Scientist: One lysine stands out on this target, an OTU domain-containing protein from Endopterygota: it sits in a loop, surrounded by all three CDRs of our antibody Fv's light chain.

The target is: MKREVLKIQGLLVPHHVVPIKGDGSCLFRALSFLIFNSQKQAPLVRRQIVQLVASDWHSFGILSHDANGDNYRSSADYLEEMSQPYCYGGYCELKAAARIYNYRFEVFRSGELYADAGNHGRAVRRLRFTRDLSCGHFDAYVPA

The starting Fv is: VH: EVQLVQSGPELKKPGASVKVSCKASGYTFTTYFINWVRQAPGQGLEWMGWIDTLTGSPTYADDFKGRFVFSLDTSVSTAYLQISSLKAEDTAVYYCEREDPDTNWGQGTLVTVSS VL: DIQVTQSPSSLSASVGDRVTITCITSTDVDDYLNWYQQKPGKVPKLLISGADDLQPGVPSRFSGSGSGTDFTLTISSLQPEDVATYYCLQYDVDPLTFGQGTKVEIK

Backbone model:
Amino acid sequence: MKREVLKIQGLLVPHHVVPIKGDGSCLFRALSFLIFNSQKQAPLVRRQIVQLVASDWHSFGILSHDANGDNYRSSADYLEEMSQPYCYGGYCELKAAARIYNYRFEVFRSGELYADAGNHGRAVRRLRFTRDLSCGHFDAYVPA
Amino acid sequence: EVQLVQSGPELKKPGASVKVSCKASGYTFTTYFINWVRQAPGQGLEWMGWIDTLTGSPTYADDFKGRFVFSLDTSVSTAYLQISSLKAEDTAVYYCEREDPDTNWGQGTLVTVSS
Amino acid sequence: DIQVTQSPSSLSASVGDRVTITCITSTDVDDYLNWYQQKPGKVPKLLISGADDLQPGVPSRFSGSGSGTDFTLTISSLQPEDVATYYCLQYDVDPLTFGQGTKVEIK
């Protein structure tokens, strides 16, 4: 299992990388692993996230991004598109996950904290973000 | 321990309504969708749809748009299935189910519709 | 909607036989397919999640395989307590769709 070192509160903390299948569902697979200890609940995770975002569009709409990087025009457009398999998720979906599952999610890029969602008092789950050309990929971290 | 306990069997006449309850315990009710599944006598399993327990938003399979209504009372961690204008072909066992890695099913509620 | 075709619709086998049940989906569902066992008069029970993940407490004679469109449930050595109807379910996209079921009996 690949090991990487994360900078957490000024300390270097070793973590194992849990590789996630690289497709448009990778965020949802990574979250599925971090929440359910299996990548195979990605469809469940996607629909719970997408339904929350659509139902609370006032809070989430400005965070949403379509394939072109623009906000979706409406919750109906978001729900229709983001419910499809392999549509990429991002920060909007991560914020929703933190509210649904009551975790704090921390995203690391090159060993440093890149993004986070959820309150600091919650149990922490850590994601690995890598950017290759025009698309990003998510893996999961577990402490070494 | 996660449990889904459904209301007891119902005997109804055509044209009546029925409301089946599904009381959840052992977990945070609003975290998972509740699915509804129908099984007519001697027949297979049929997915009816789900309800998002956090938002209250239902989704119905096409054959169940209309007379079938999913609802919630989150204060008592309970999901409901209401069927209006009952027909003989609505005679079935109705299951609620929490979709998660461990999949938890209610015990089923037999609804019988006969003259 | 994704069509799920399960075969055979029924089978009869002897105790100890290897039993194979298949599900074919009309489109690629990755590995997002569950197998359920329903004994007469009982609620369905999840045996295998995600094509090949054996659930806790399920005997090791049960196994699942496949991905994409072709999926198989295998009982390596049929036992009398395995008499049941078996269902697959695709859970990739709504509407979720069950196979028609396979009734397994002992000769």

Colleague: That is Lys40. Every structure and binding effect we discuss is computed, not measured. HC and LC mark the antibody's heavy and light chains, each numbered sequentially; residues without a chain label are the target's.

Scientist: What does HC Phe33Asn do in CDR-H1?

Colleague: The phenylalanine rests against helical Arg47 and Gln48. This trial comes out far behind the start in the prediction. No reliable binding geometry emerges, so I can only infer that a small amide cannot replace the ring's broad surface.

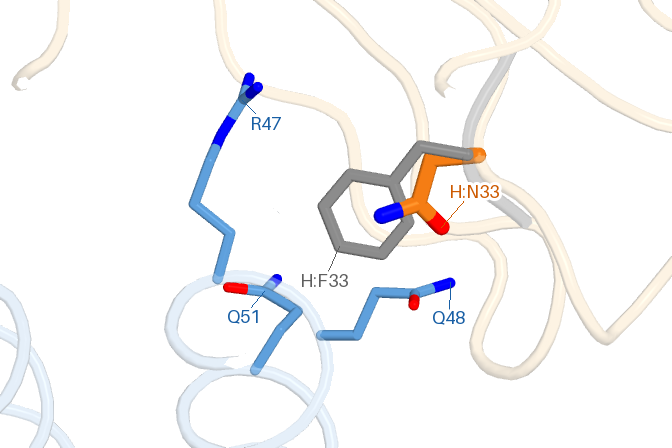
HC Phe33Asn, with the old side chain gray, the new one orange, and target Arg47, Gln48 and Gln51 blue. Only one of the repeated predictions is pictured each time, with dashes for its possible hydrogen bonds; the description keeps to bonds found in a majority of the models.

Scientist: And LC Asp92Lys, in CDR-L3?

Colleague: The aspartate only grazes Pro43 and Pro85. Predicted binding is about unchanged. Lysine packs against Pro85 and hydrogen-bonds to Tyr86, while Arg29 switches its salt bridge from LC Asp30 to LC Asp31. Bringing positive charge to a basic site may offset the added contacts.

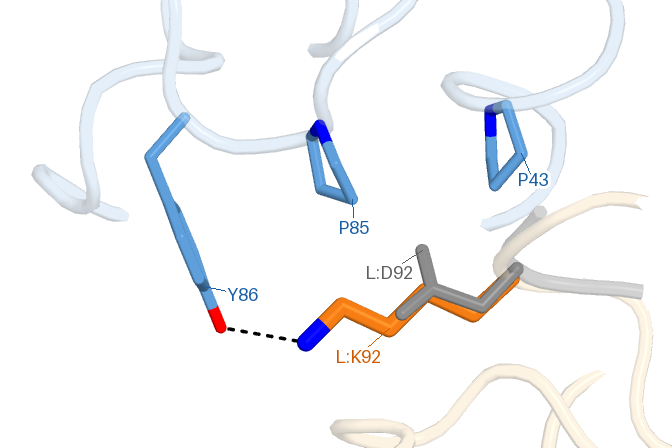
LC Asp92Lys beside target Pro43, Pro85 and Tyr86.

Scientist: How does HC Leu54Ile fare?

Colleague: This CDR-H2 leucine brushes Leu52 and Ile100. The edit is predicted to impair binding. Isoleucine settles against Ile100; elsewhere, Lys40 gains a salt bridge to LC Asp31 but loses its packing with LC Tyr32. Branching nearer the backbone may shift the fit unfavorably.

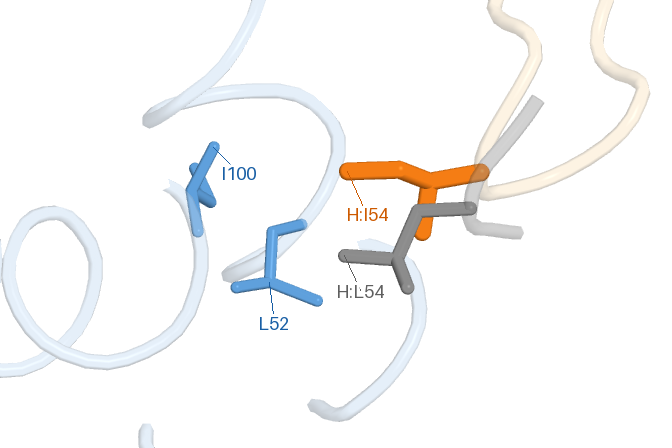
HC Leu54Ile with target Leu52 and Ile100.

Scientist: What about LC Asp52Glu, in CDR-L2?

Colleague: The aspartate forms a salt bridge with Lys40. The variant is predicted to bind more weakly. Glutamate keeps the bridge and LC Asp31 adds another, so the contacts don't explain the loss. Perhaps the longer side chain fits less comfortably.

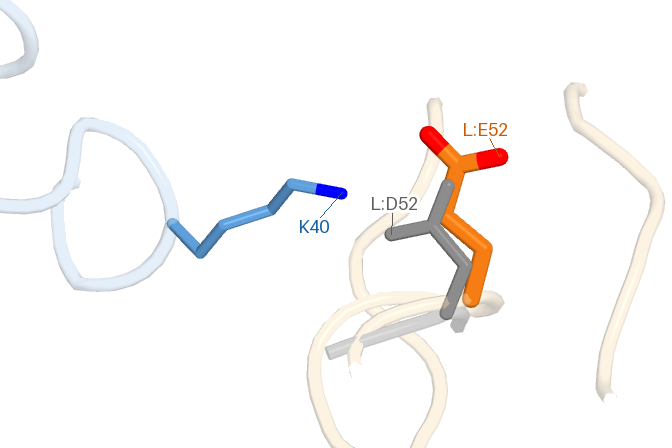
LC Asp52Glu with target Lys40.

Scientist: In CDR-H3, what comes of HC Pro101Leu?

Colleague: Proline lies against Phe36 and Gln41. The trial comes out level in the prediction. Leucine keeps Gln41 and trades Phe36 for Lys40. Meanwhile, LC Asp92 gains a backbone hydrogen bond to Arg47, and HC Thr31 loses its packing against Tyr101. These exchanges plausibly cancel.

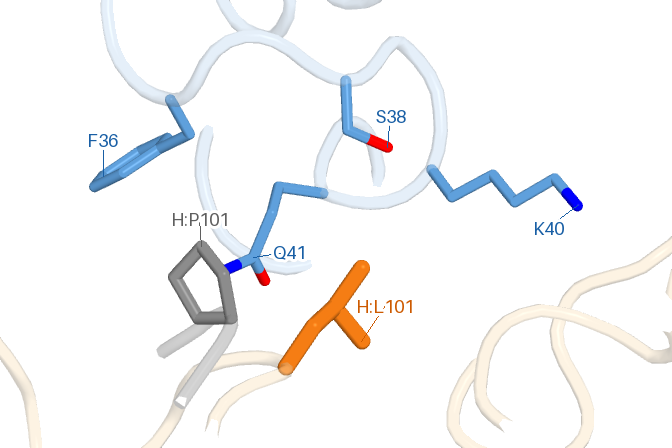
HC Pro101Leu among target Phe36, Ser38, Lys40 and Gln41.

Scientist: And LC Asp31Arg, in CDR-L1?

Colleague: That aspartate sits against Lys40. The edit is expected to hurt binding badly. The model gives no dependable pose to inspect, but repulsion from Lys40 and nearby Arg29 is a reasonable guess.

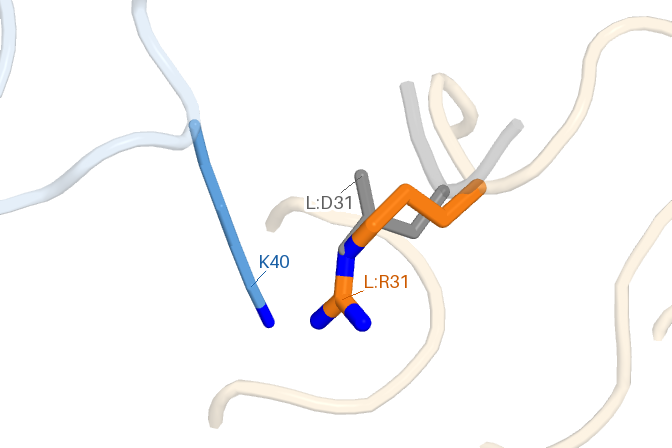
LC Asp31Arg laid onto the earlier design's pose, with target Lys40.

Scientist: What happens with LC Asp92Leu?

Colleague: Again, the aspartate just skims Pro43 and Pro85. This variant is predicted to bind more tightly and replaces the start as the working design. Leucine packs against Pro85. Lysine reaches that ring too, so the benefit probably comes from covering it with an uncharged, nonpolar side chain.

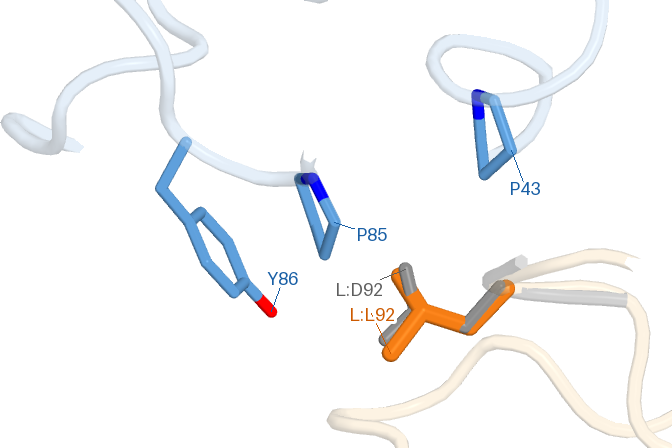
LC Asp92Leu beside target Pro43, Pro85 and Tyr86.

Scientist: On that background, how does HC Phe33Trp do?

Colleague: Phenylalanine now contacts Arg47, Gln48 and Gln51. Predicted binding hardly changes, so it stays. Tryptophan covers the same residues, suggesting either ring suffices. Hydrogen bonds appear from LC Asp30 to Tyr86 and LC Ser49 to Gln41, while HC Leu54 loses its packing against Leu52.

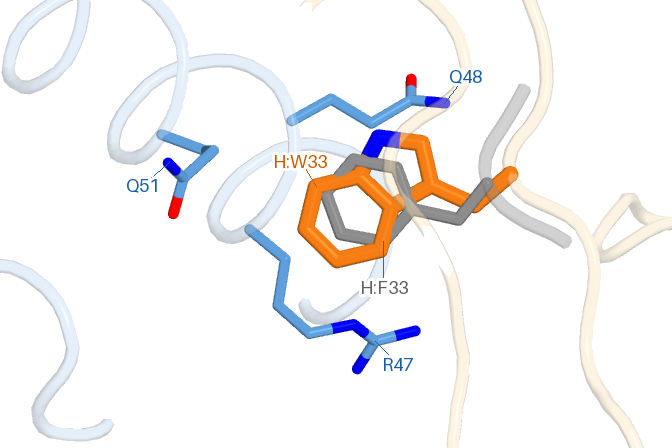
HC Phe33Trp with target Arg47, Gln48 and Gln51.

Scientist: What about LC Tyr32Glu, in CDR-L1?

Colleague: Tyrosine hydrogen-bonds to Arg29 and lies against Lys40 and Pro43. The edit is predicted to impair binding severely. Glutamate forms a salt bridge with Arg29 and still touches the other two, so the contacts alone don't account for it. The ring's shape may matter more than an added charge pair.

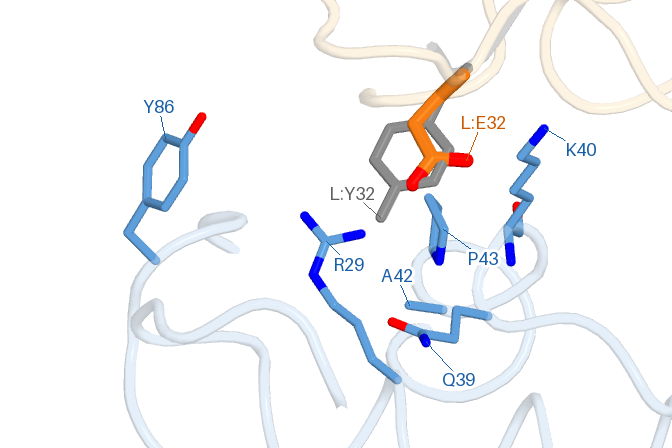
LC Tyr32Glu amid target residues including Arg29, Lys40 and Pro43.

Scientist: And HC Ser57Arg, in CDR-H2?

Colleague: Serine hydrogen-bonds to Gln51. The prediction puts this trial about even with the working design. Arginine makes only glancing contact with Gln51 and Leu79, which suggests the lost hydrogen bond contributes little.

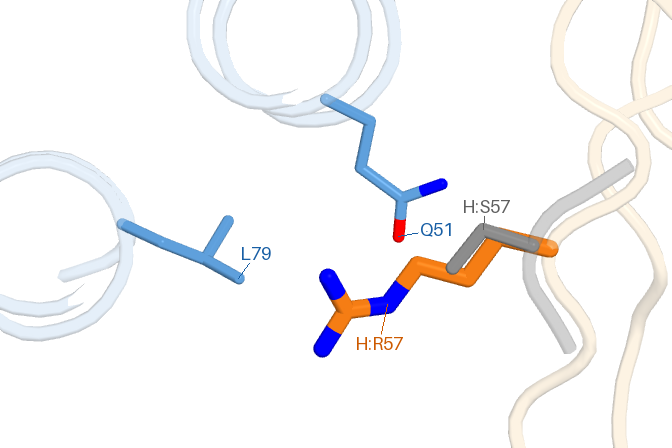
HC Ser57Arg near target Gln51 and Leu79.

Scientist: How does LC Asp31Glu turn out?

Colleague: The aspartate leans on Lys40. Glutamate comes out ahead in the prediction and joins LC Leu92 in the working design. It keeps that contact and adds a salt bridge with Arg29. Its extra methylene probably helps it span both basic residues, a setting that would also disfavor arginine.

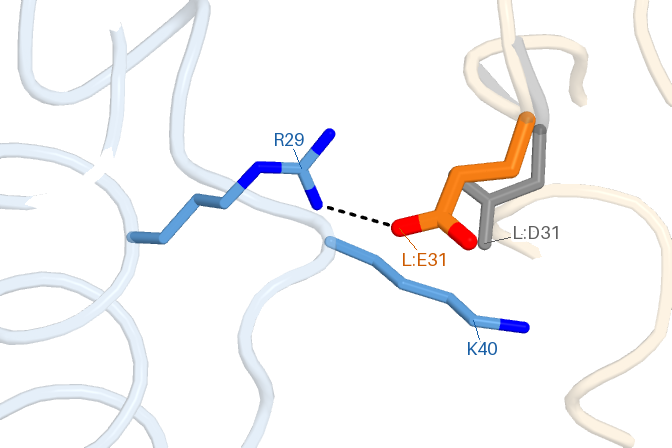
LC Asp31Glu with target Arg29 and Lys40.

Scientist: With those edits in place, what does HC Phe33Asn do?

Colleague: The ring covers Arg47, Gln48 and Gln51. Replacing it is again expected to hurt binding. Asparagine scarcely reaches Gln48. HC Trp50 picks up Gln51 and LC Asp94 pairs with Arg47, but these apparently cannot make up for the aromatic packing.

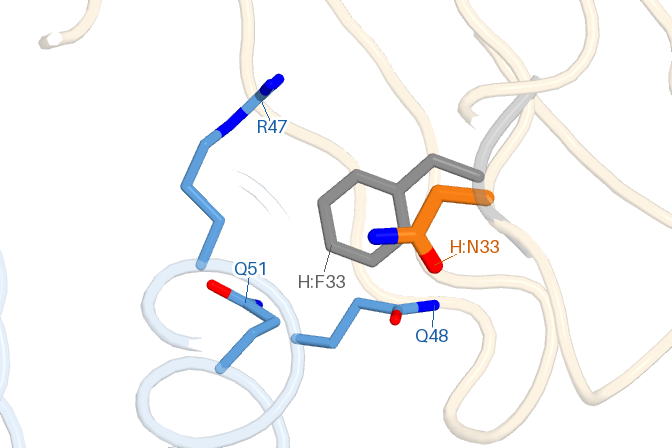
HC Phe33Asn beside target Arg47, Gln48 and Gln51.

Scientist: What of LC Tyr91Trp, in CDR-L3?

Colleague: Tyrosine hydrogen-bonds to the Lys40 backbone and rests on Pro43. The variant comes out behind in the prediction. Tryptophan contacts Pro43 and Leu44, with a backbone hydrogen bond to Arg47, and some packing is gained elsewhere. However, Lys40 loses its hydrogen bonds with the tyrosine and LC Gly50, plus its packing with LC Asp53, and the LC Glu31 bridge to Arg29 breaks. The bulkier ring likely unsettles this network.

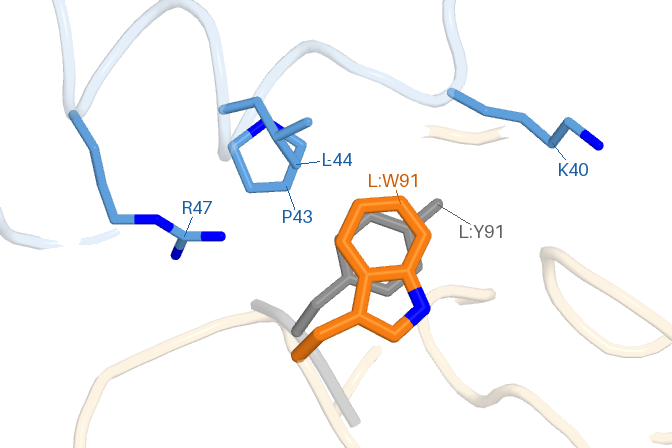
LC Tyr91Trp among target Lys40, Pro43, Leu44 and Arg47.

Scientist: And LC Asp94Ala, along the same loop?

Colleague: The aspartate has no lasting contact with the target. Predicted binding stays much the same. Alanine finds no partner either, so this position seems to contribute little.

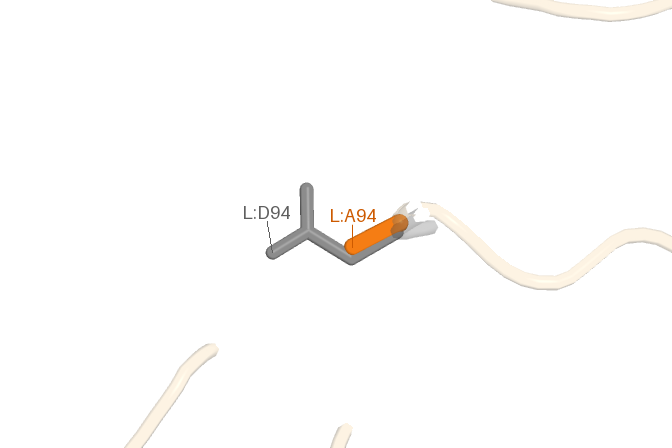
LC Asp94Ala, with no target residue close enough to draw.

Scientist: What does LC Asp30Ser do in CDR-L1?

Colleague: The aspartate forms salt bridges with Lys21 and Arg29 and hydrogen-bonds to Tyr86, but sits near negatively charged Asp23. The edit is roughly neutral in the prediction and is not kept. Serine merely brushes Lys21 and Arg29; relief from repulsion may balance the lost attraction.

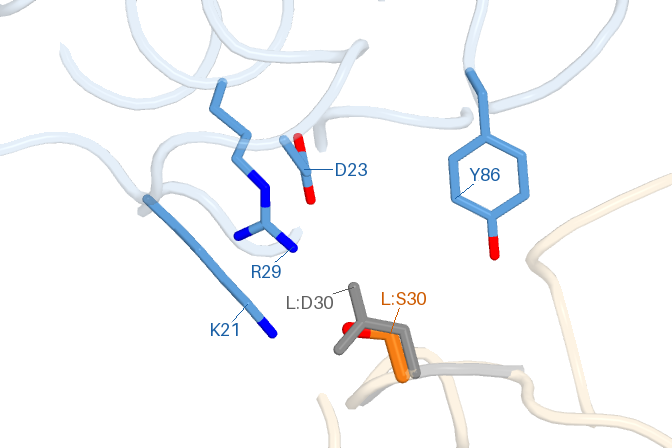
LC Asp30Ser with target Lys21, Asp23, Arg29 and Tyr86.

Scientist: How about HC Asp100Ser, in CDR-H3?

Colleague: The aspartate lightly touches Leu44. The edit is predicted to improve binding and enters the working design. Serine touches Leu44 just as lightly, so contacts offer no explanation. Possibly a neutral group is easier to strip of water beside a hydrophobic residue.

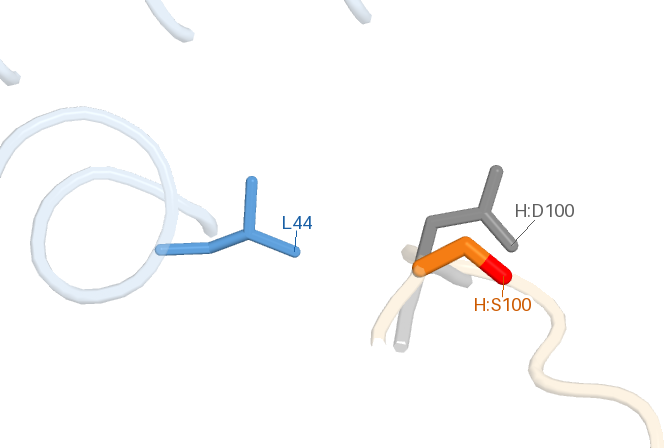
HC Asp100Ser near target Leu44.

Scientist: Which design is best overall?

Colleague: LC Asp92Leu + LC Asp31Glu + HC Asp100Ser comes out far ahead of the start in the prediction, with a confidently modelled interface.

Its sequence is: VH: EVQLVQSGPELKKPGASVKVSCKASGYTFTTYFINWVRQAPGQGLEWMGWIDTLTGSPTYADDFKGRFVFSLDTSVSTAYLQISSLKAEDTAVYYCERESPDTNWGQGTLVTVSS VL: DIQVTQSPSSLSASVGDRVTITCITSTDVDEYLNWYQQKPGKVPKLLISGADDLQPGVPSRFSGSGSGTDFTLTISSLQPEDVATYYCLQYLVDPLTFGQGTKVEIK

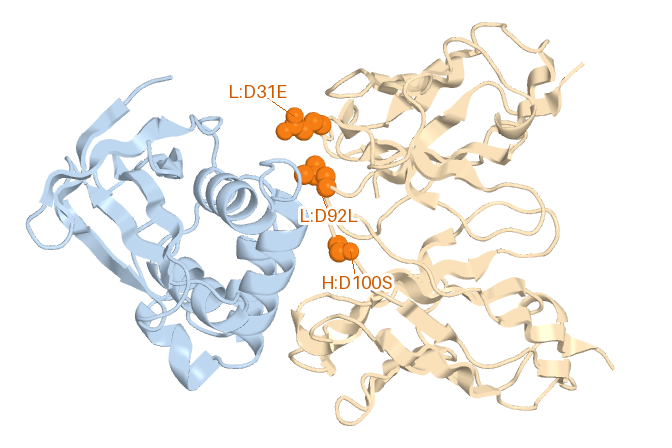
The whole final complex, with the target pale blue, the binder pale orange, and side chains that differ from the start as orange spheres.

Scientist: So what does this target want from a binder?

Colleague: The predictions favor acids of suitable length around Lys40 and Arg29: the longer LC Glu31, but the shorter LC Asp52. They favor keeping LC Tyr32 and LC Tyr91 against Lys40 and Pro43, and an aromatic ring at HC position 33 over Arg47, Gln48 and Gln51. HC Glu99 also pairs with Arg47, though no trial tests it. Beside nonpolar residues, they prefer uncharged side chains: LC Leu92 on Pro85 and HC Ser100 near Leu44.

They disfavor arginine at LC position 31, isoleucine at HC position 54, tryptophan at LC position 91, and trading HC Phe33 or LC Tyr32 for smaller polar residues, even when a salt bridge is gained.